User: The target is a bacterial limonene-1,2-epoxide hydrolase: MSDSKQQVLDFIEAWNRLDYDAIYAAMADDIFYHNIPMEPCVGIDAVRAFFEGSGMGSDGAEWIVHHIVAEGDTVLTERTDKFRINGQWIAIRVMGTFEMREGKIAKWRDYFDLAEFQNQMAAAMGAAAS

The starting antibody Fv, numbered sequentially along each chain, is: VH: QVQLVQSGAEVRKPGASTKVSCKASGYTFTESSMHWVRQAPGQGLEWMGIIYPGSGYTTYAQKLQGRVTMTRDTSTSTVYMELSSLRSEDTAVYYCARLLLVYTDSSNNKDYWGQGTLVTVSS VL: QSVLTQPSSVSGTPGQRVTISCSGSSSNIENYLVNWYQQLPGTAPKLLIYGNSIRASGVPDRFSGSKSGTSASLAISGLQSEDEADYYCAAIHAFLSAIVFGGGTKLTVL

Folding the sequences together gives this model.
Amino acid sequence: MSDSKQQVLDFIEAWNRLDYDAIYAAMADDIFYHNIPMEPCVGIDAVRAFFEGSGMGSDGAEWIVHHIVAEGDTVLTERTDKFRINGQWIAIRVMGTFEMREGKIAKWRDYFDLAEFQNQMAAAMGAAAS
Amino acid sequence: QVQLVQSGAEVRKPGASTKVSCKASGYTFTESSMHWVRQAPGQGLEWMGIIYPGSGYTTYAQKLQGRVTMTRDTSTSTVYMELSSLRSEDTAVYYCARLLLVYTDSSNNKDYWGQGTLVTVSS
Amino acid sequence: QSVLTQPSSVSGTPGQRVTISCSGSSSNIENYLVNWYQQLPGTAPKLLIYGNSIRASGVPDRFSGSKSGTSASLAISGLQSEDEADYYCAAIHAFLSAIVFGGGTKLTVL
């Protein structure tokens, strides 16, 4: 298993623990993070702010890797990312790419259906907030 | 230089529809979302919704769901906001805006707003 | 929909420091991002602060934003006559791309 592949697997496991110190430590200071349907976040401070405004208070995560392949420092994943929001699990099917640099994530792009994600998020928030 | 230029003021009767345009220039149209925000005379700002011009995907404020439709034409770099079943309380200045949520540490971290379009609903 | 509460008006004299509050809840301010906008008479709004405390490009450092618990605050030090405007807080839900504005505060410079 390549170092880059294992580094991405470790990063995903940090998400499964909601270990935000480990999550941010895995990222380069100048990281390019792009949820492809949306605008990119550039730089670690932008990523922190995005996660703070996106439900960093979720009470569970289960990111499931179906396939992972690496070529050099490029890692490709097929995942189902599950989050627990207000006691409700949502599940997003994602194809993600990672470009590693000196043991850190320099670029992270996630391809997914934005409507699928937002509809589940809104339903989970509406079910609890009624 | 980023510019958002909106269509001109309109007067409509209750029950009619209005469609306001917003032509964008100075950036890659399909790479940034566009918001619509309105402001009734003497009142505060009210968010109406967002369109992602690349996909055409939209999300609307719950209050307006069913009455608002946002579309785009990528060949002219133009977004449209259509509001139907107009009421007198829909009288407002309507803004398109490229808002900043979270961005890079670049020297150009700001938002861009259209000039506003007054839509008056009167009987 | 969540409500963000601002005082309807605030006043100060040139050179003073004034603050504008924005009160909400865990469902808008505490768990999400807060932006601040300035609106001069007859013009479109303009971003002052995003991400709770980050100044937008071209905004003087006498404007500052902060967030604590379910409240946010905009501070203006060294008040100037051109600061007379309406000010809005906004709560940002990043993944839903949704925005809720506060009711606005009219700042008068005496």

All structures, and all verdicts on whether binding rises, falls or holds, are computed rather than measured.

The first step is H:S32T/H:Y52F/L:F95N, where H: and L: mark the heavy and light chains and target residues have no prefix. H:Ser32 grazes Glu39, H:Tyr52 rests on Met38 and Leu114, and L:Phe95 lies against Phe50, Ser54 and Phe117. Does this variant weaken or strengthen the association?

Expert: It is predicted to weaken it greatly, and no reliable pose emerges. Swapping a ring for a small polar amide beside two target phenylalanines is a plausible cause, but the three replacements cannot be separated.

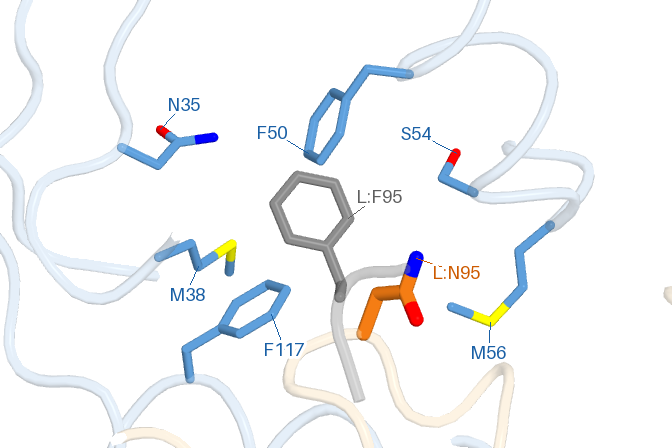
L:F95N is shown near Phe50, Ser54 and Phe117, with the old side chain gray, the new one orange and target residues blue. In every panel, a dashed line is a polar contact in that particular model; some don't hold up in repeat predictions, and the text doesn't count them.

User: L:Leu96, in CDR-L3, nestles among Gln118, Met121, Ala122 and Met125 on a target helix. Would changing it along with H:Tyr52, as H:Y52W/L:L96N, disrupt binding?

Expert: Yes, predicted binding is severely disrupted, again without a dependable pose. Asparagine probably suits that largely nonpolar surface poorly, though the bulkier tryptophan may contribute.

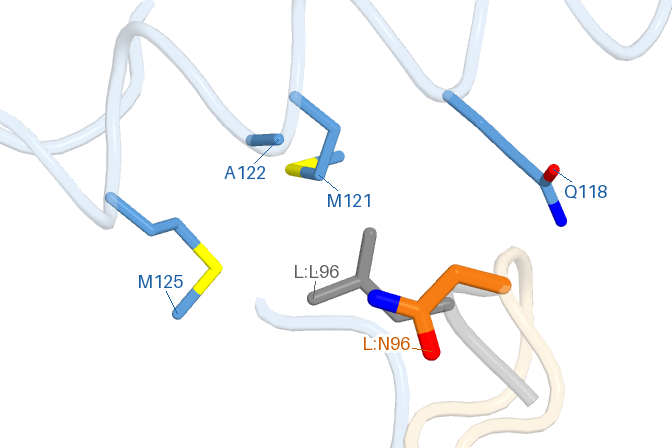
L:L96N is shown with Gln118, Met121, Ala122 and Met125.

User: Is binding worse or better with L:F95Y alone, at the site beside Phe50 and Phe117?

Expert: Neither; it is predicted to be about unchanged. Tyrosine keeps the old packing and the backbone hydrogen bond to Gln118, and also reaches Met121, so the site seems to accommodate a hydroxyl. The starting design remains the incumbent, the best so far.

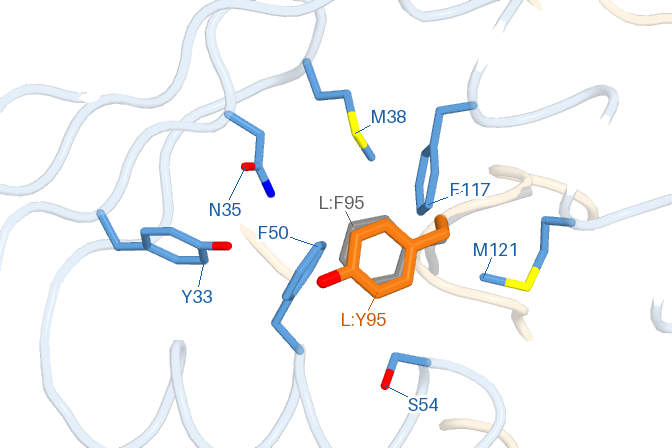
L:F95Y is shown among Phe50, Ser54, Phe117 and Met121.

User: H:Thr104, in CDR-H3, only brushes Val42. Does H:T104I/L:F95M weaken or strengthen the association?

Expert: It does neither in the predictions, so the incumbent stays. H:Ile104 skims Pro40 and Val42, while L:Met95 keeps the ring's partners and adds Met38 and Met56. This suggests that a large hydrophobic side chain can serve there without being aromatic.

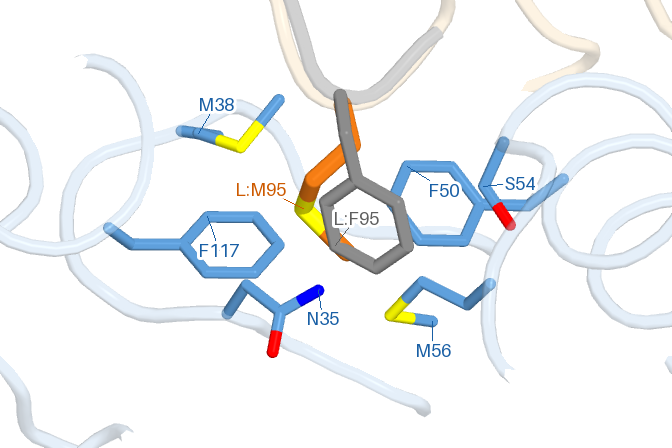
L:F95M is shown among Met38, Phe50, Met56 and Phe117.

User: Would H:T104V/L:L96G, changing the same threonine and the leucine on the helix, disrupt binding?

Expert: Yes, modelled binding falls sharply, and the pose is too uncertain to read contacts from. Since the similar isoleucine is tolerated at H:104, losing the leucine side chain is the likelier cause.

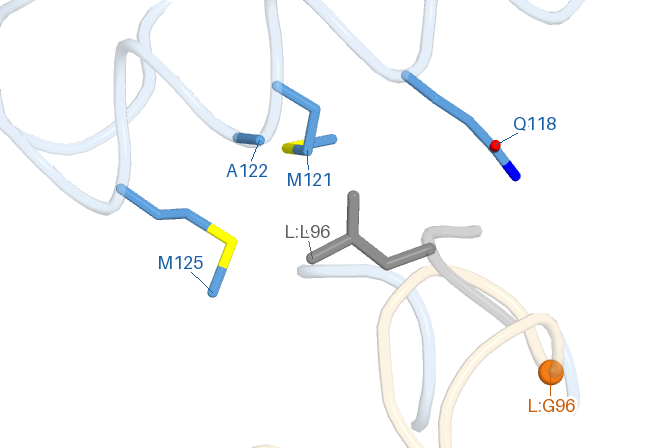
L:L96G is laid onto the earlier design's pose, beside Gln118, Met121, Ala122 and Met125.

User: L:Ala94 sits against Phe50, Gly53 and Ser54, with a backbone-to-backbone hydrogen bond to Gly53. Is binding worse or better with L:A94S?

Expert: Better, as predicted here, and this becomes the incumbent. Serine keeps those contacts and adds hydrogen bonds to the backbone of Phe50 and Gly53. Its small hydroxyl probably satisfies exposed backbone groups near the end of that helix. Elsewhere, H:Tyr103 gains Asp45 and Ala46, and L:Tyr32 meets Met125.

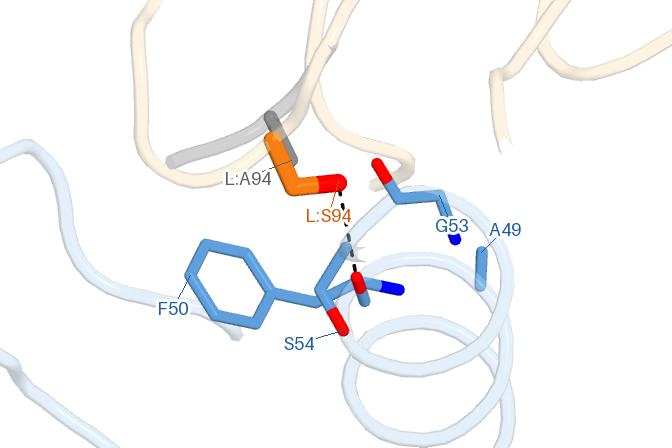
L:A94S is shown with Phe50, Gly53 and Ser54.

User: H:Tyr57, in CDR-H2, touches Leu114 and Ala115 and hydrogen-bonds to Gln118, while H:Tyr103 lies on Asp45, Ala46 and Ala49. Does H:Y57S/H:Y103W weaken or strengthen the association?

Expert: It strengthens the predicted association, and both replacements are carried forward. H:Ser57 touches Pro37 instead, and H:Trp103 covers Cys41, Ala46 and Phe50. The broader ring may fit this nonpolar patch better, but the credit could belong to either change.

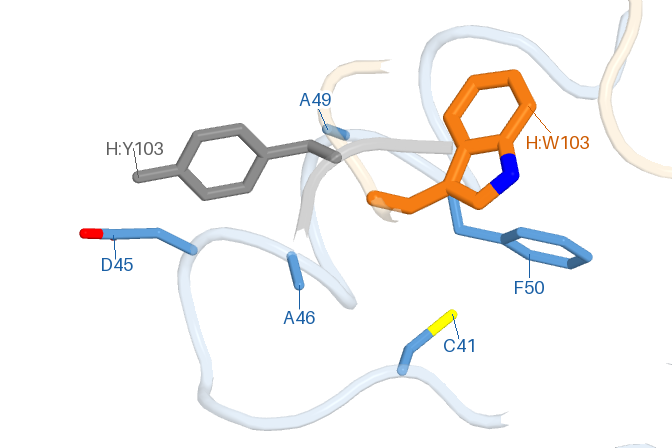
H:Y103W is shown with Cys41, Asp45, Ala46, Ala49 and Phe50.

User: Neither H:Asp105 nor L:Ala98 has a lasting target contact. Would H:D105V/L:A98I disrupt binding?

Expert: No, it enhances computed binding, and both join the incumbent. H:Val105 settles on Pro40 and Val42, while L:Ile98 still has no regular partner on the target. Trading a charge for a hydrophobic group beside that loop is the visible explanation, although the isoleucine could help indirectly.

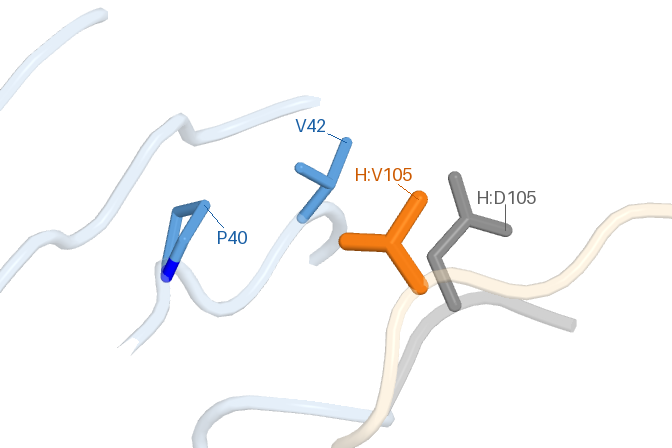
H:D105V is shown beside Pro40 and Val42.

User: H:Tyr52 now rests on Met38 and Glu39, and L:Leu96 still grips its helix. Is binding worse or better with H:Y52F/L:L96A?

Expert: Far worse, by prediction. H:Phe52 keeps the tyrosine's partners and adds Leu114. L:Ala96 retains the backbone hydrogen bond to Gln118 but loses the helix packing, and a hydrogen bond from L:Ser97 to Gln118 disappears. Alanine is probably too short for this site.

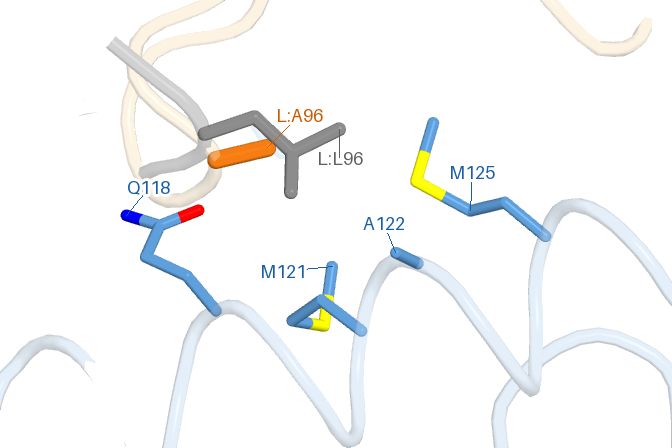
L:L96A is shown facing Gln118, Met121, Ala122 and Met125.

User: H:Trp103 spans Cys41, Ala46, Ala49 and Phe50, and L:Ser94 bonds to the backbone of Phe50, Gly53 and Ser54. Does H:W103L/L:S94L weaken or strengthen the association?

Expert: It is expected to weaken it greatly. H:Leu103 holds only Ala46, and L:Leu94 touches Phe50 and Gly53 without the hydrogen bonds. L:His93 also loses its bond to the Ser54 backbone. Both the reduced coverage and the lost polar contacts may matter.

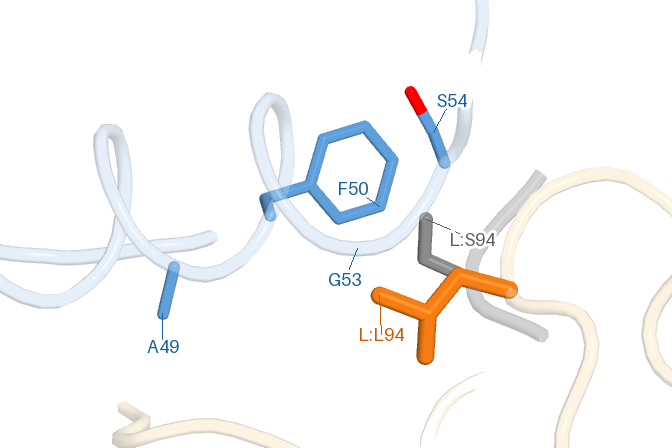
L:S94L is shown with Phe50, Gly53 and Ser54.

User: H:Val102 touches Ala49, and L:Asn31, in CDR-L1, lies against Gly55. Would changing them along with the helix-facing leucine, as H:V102I/L:N31G/L:L96F, disrupt binding?

Expert: Yes, predicted binding drops steeply. H:Ile102 keeps Ala49, while L:Gly31 keeps only a backbone hydrogen bond to Gly55. L:Phe96 reaches Met121, Ala122 and Met125 but no longer packs against Gln118, which also loses its bond from L:Ser97. Leucine's shape may matter beyond its hydrophobicity, though the glycine could also loosen CDR-L1.

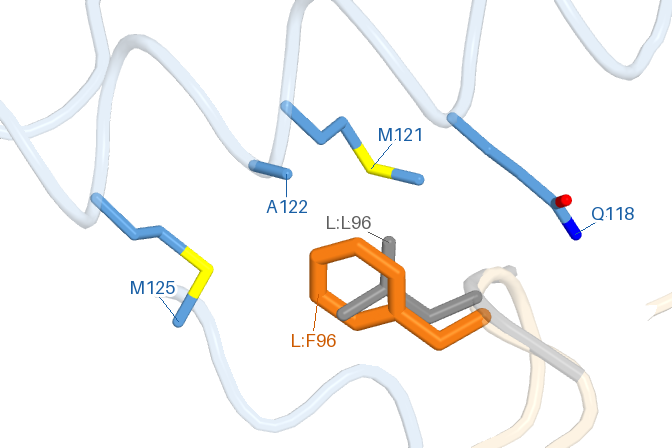
L:L96F is shown against Gln118, Met121, Ala122 and Met125.

User: In CDR-H1, H:Ser32 grazes Glu39, and H:Ser33 hydrogen-bonds to it through both backbone and side chain. Is binding worse or better with H:S32H/H:S33N?

Expert: Worse, in the predictions. H:His32 makes no stable contact. H:Asn33 touches Glu39 and bonds to it by the side chain, but the backbone bond is gone. The small serines probably let the carboxylate approach the loop more closely.

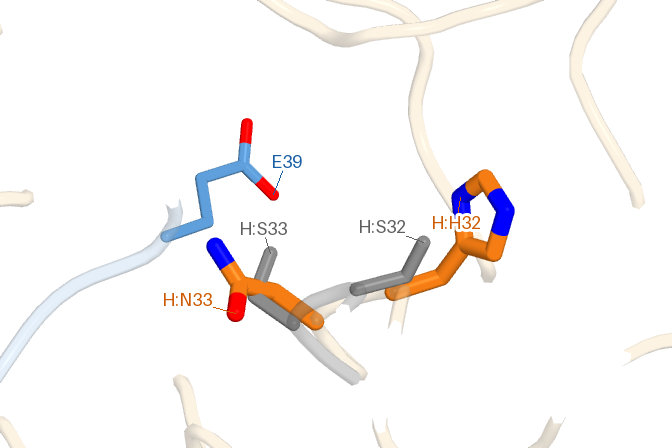
H:S32H/H:S33N is shown beside Glu39.

User: L:Phe95 now sits among Phe50, Phe51, Ser54, Met56, Phe117 and Met121, and L:Ser97 bonds to Gln118. Does L:F95Y/L:S97G weaken or strengthen the association?

Expert: It greatly weakens the modelled association. L:Tyr95 keeps those neighbors except Phe51, and L:Gly97 loses hold of the target. The tyrosine is neutral in the starting design, so suspicion falls on glycine's missing hydroxyl and added flexibility, although the surroundings have changed since that step.

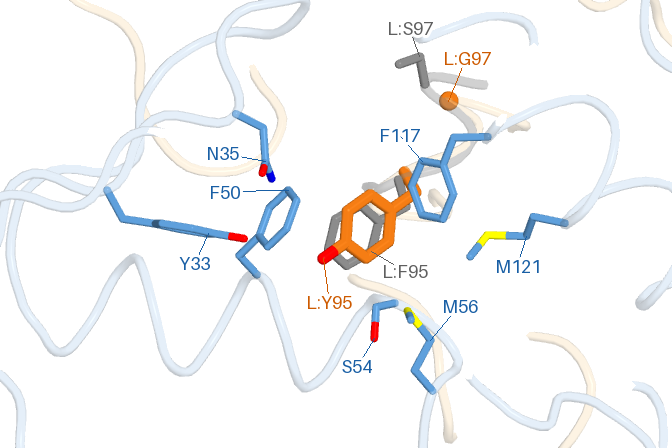
L:F95Y/L:S97G is shown with Phe50, Met56, Phe117 and Met121.

User: H:Ser57 now only skims Pro37 and Leu114. Would H:S57N disrupt binding?

Expert: No, predicted binding looks undisturbed, and the incumbent stays. H:Asn57 and H:Tyr52 both pick up Leu114, but that extra packing apparently adds little.

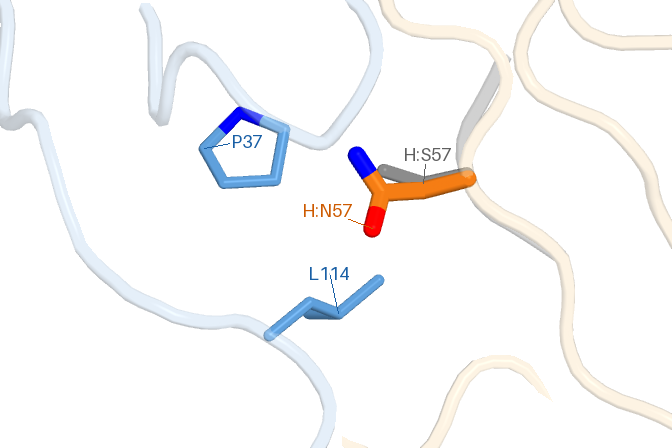
H:S57N is shown with Pro37 and Leu114.

User: With H:Val102 on Ala49 and L:Ser97 bonded to Gln118, is binding worse or better with H:V102S/L:S97K?

Expert: It is computed to be far worse. H:Ser102 scarcely reaches Ala46 and Ala49, and L:Lys97 lies on Met38 instead of bonding to Gln118. Packing by other binder residues on Pro37, Ala46 and Phe51 also slips. The lost Gln118 bond is again a suspect, though not an isolated one.

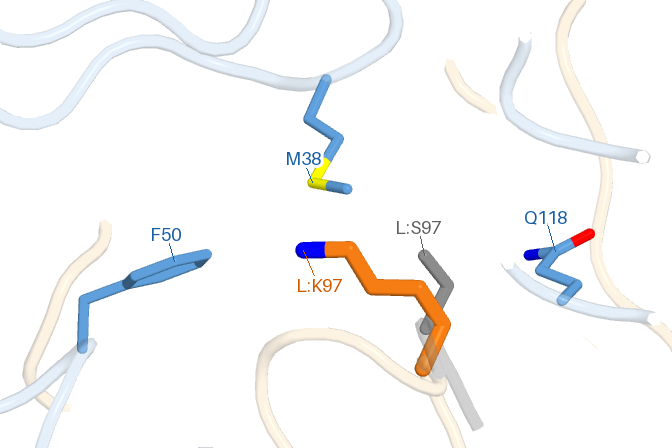
L:S97K is shown with Met38, Phe50 and Gln118.

User: Does H:W103F, on the patch of Cys41, Ala46, Ala49 and Phe50, weaken or strengthen the association?

Expert: It is predicted to do neither, so tryptophan stays. Phenylalanine keeps Ala49 and Phe50, and H:Thr104 gains Glu39. A smaller ring seems sufficient, perhaps because it still reaches Phe50, which leucine does not.

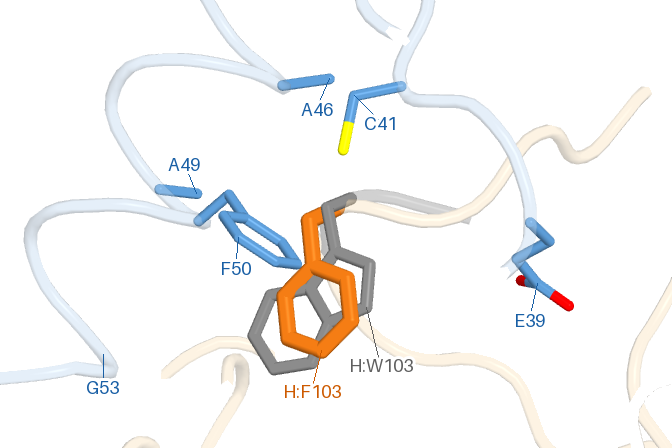
H:W103F is shown with Cys41, Ala46, Ala49 and Phe50.

User: H:Glu31 brushes Glu39 and Pro40, H:Val102 rests on Ala49, and H:Ser107 has no persistent contact. Would H:E31D/H:V102A/H:S107E disrupt binding?

Expert: No, it enhances predicted binding and becomes the incumbent. H:Asp31 brushes the same residues, H:Ala102 only grazes Ala46 and Ala49, and H:Glu107 finds no steady partner. These contacts do not explain the gain.

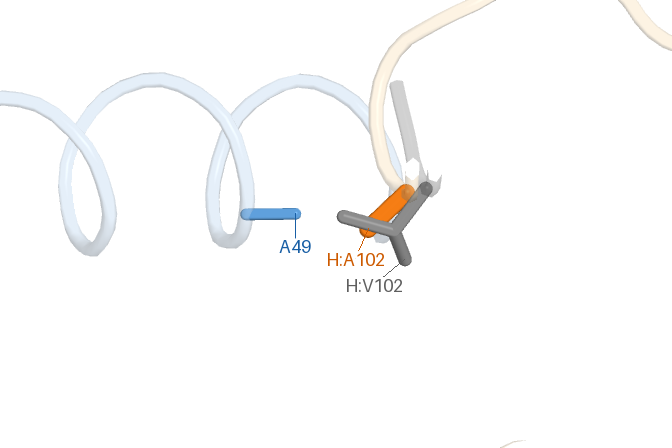
H:V102A is shown beside Ala49.

User: Which design is best overall, and what does this target want from a binder?

Expert: The best carries H:E31D/H:Y57S/H:V102A/H:Y103W/H:D105V/H:S107E/L:A94S/L:A98I. It has a confidently modelled interface and is predicted to bind far better than the start.

Its sequence is: VH: QVQLVQSGAEVRKPGASTKVSCKASGYTFTDSSMHWVRQAPGQGLEWMGIIYPGSGSTTYAQKLQGRVTMTRDTSTSTVYMELSSLRSEDTAVYYCARLLLAWTVSENNKDYWGQGTLVTVSS VL: QSVLTQPSSVSGTPGQRVTISCSGSSSNIENYLVNWYQQLPGTAPKLLIYGNSIRASGVPDRFSGSKSGTSASLAISGLQSEDEADYYCAAIHSFLSIIVFGGGTKLTVL

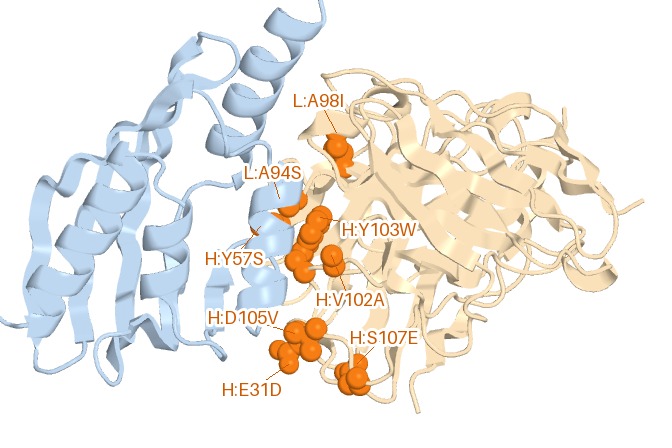
The whole final complex is shown with the target pale blue, the binder pale orange and side chains that differ from the start as orange spheres.

The predictions favor a CDR-L3 that combines hydrophobic packing with small hydrogen-bonding groups. That means serine at L:94 for the backbone around Phe50 and Gly53, a large hydrophobic residue at L:95 against Phe50 and Phe117, leucine at L:96 on the Gln118 to Met125 stretch of helix, and serine at L:97 for Gln118. On the heavy chain they favor serine at H:33 for Glu39, tryptophan or phenylalanine at H:103 over Ala49 and Phe50, and probably valine at H:105 beside Val42. H:57 and H:104 appear more permissive, while H:Tyr52, on Met38 and Glu39, is never varied alone.

They disfavor replacing L:Leu96, putting a small polar residue at L:95 or a bulky one at L:94, and giving up the hydrogen bonds from H:Ser33 to Glu39 or L:Ser97 to Gln118. Each of these warnings is inferred from steps that combine several replacements.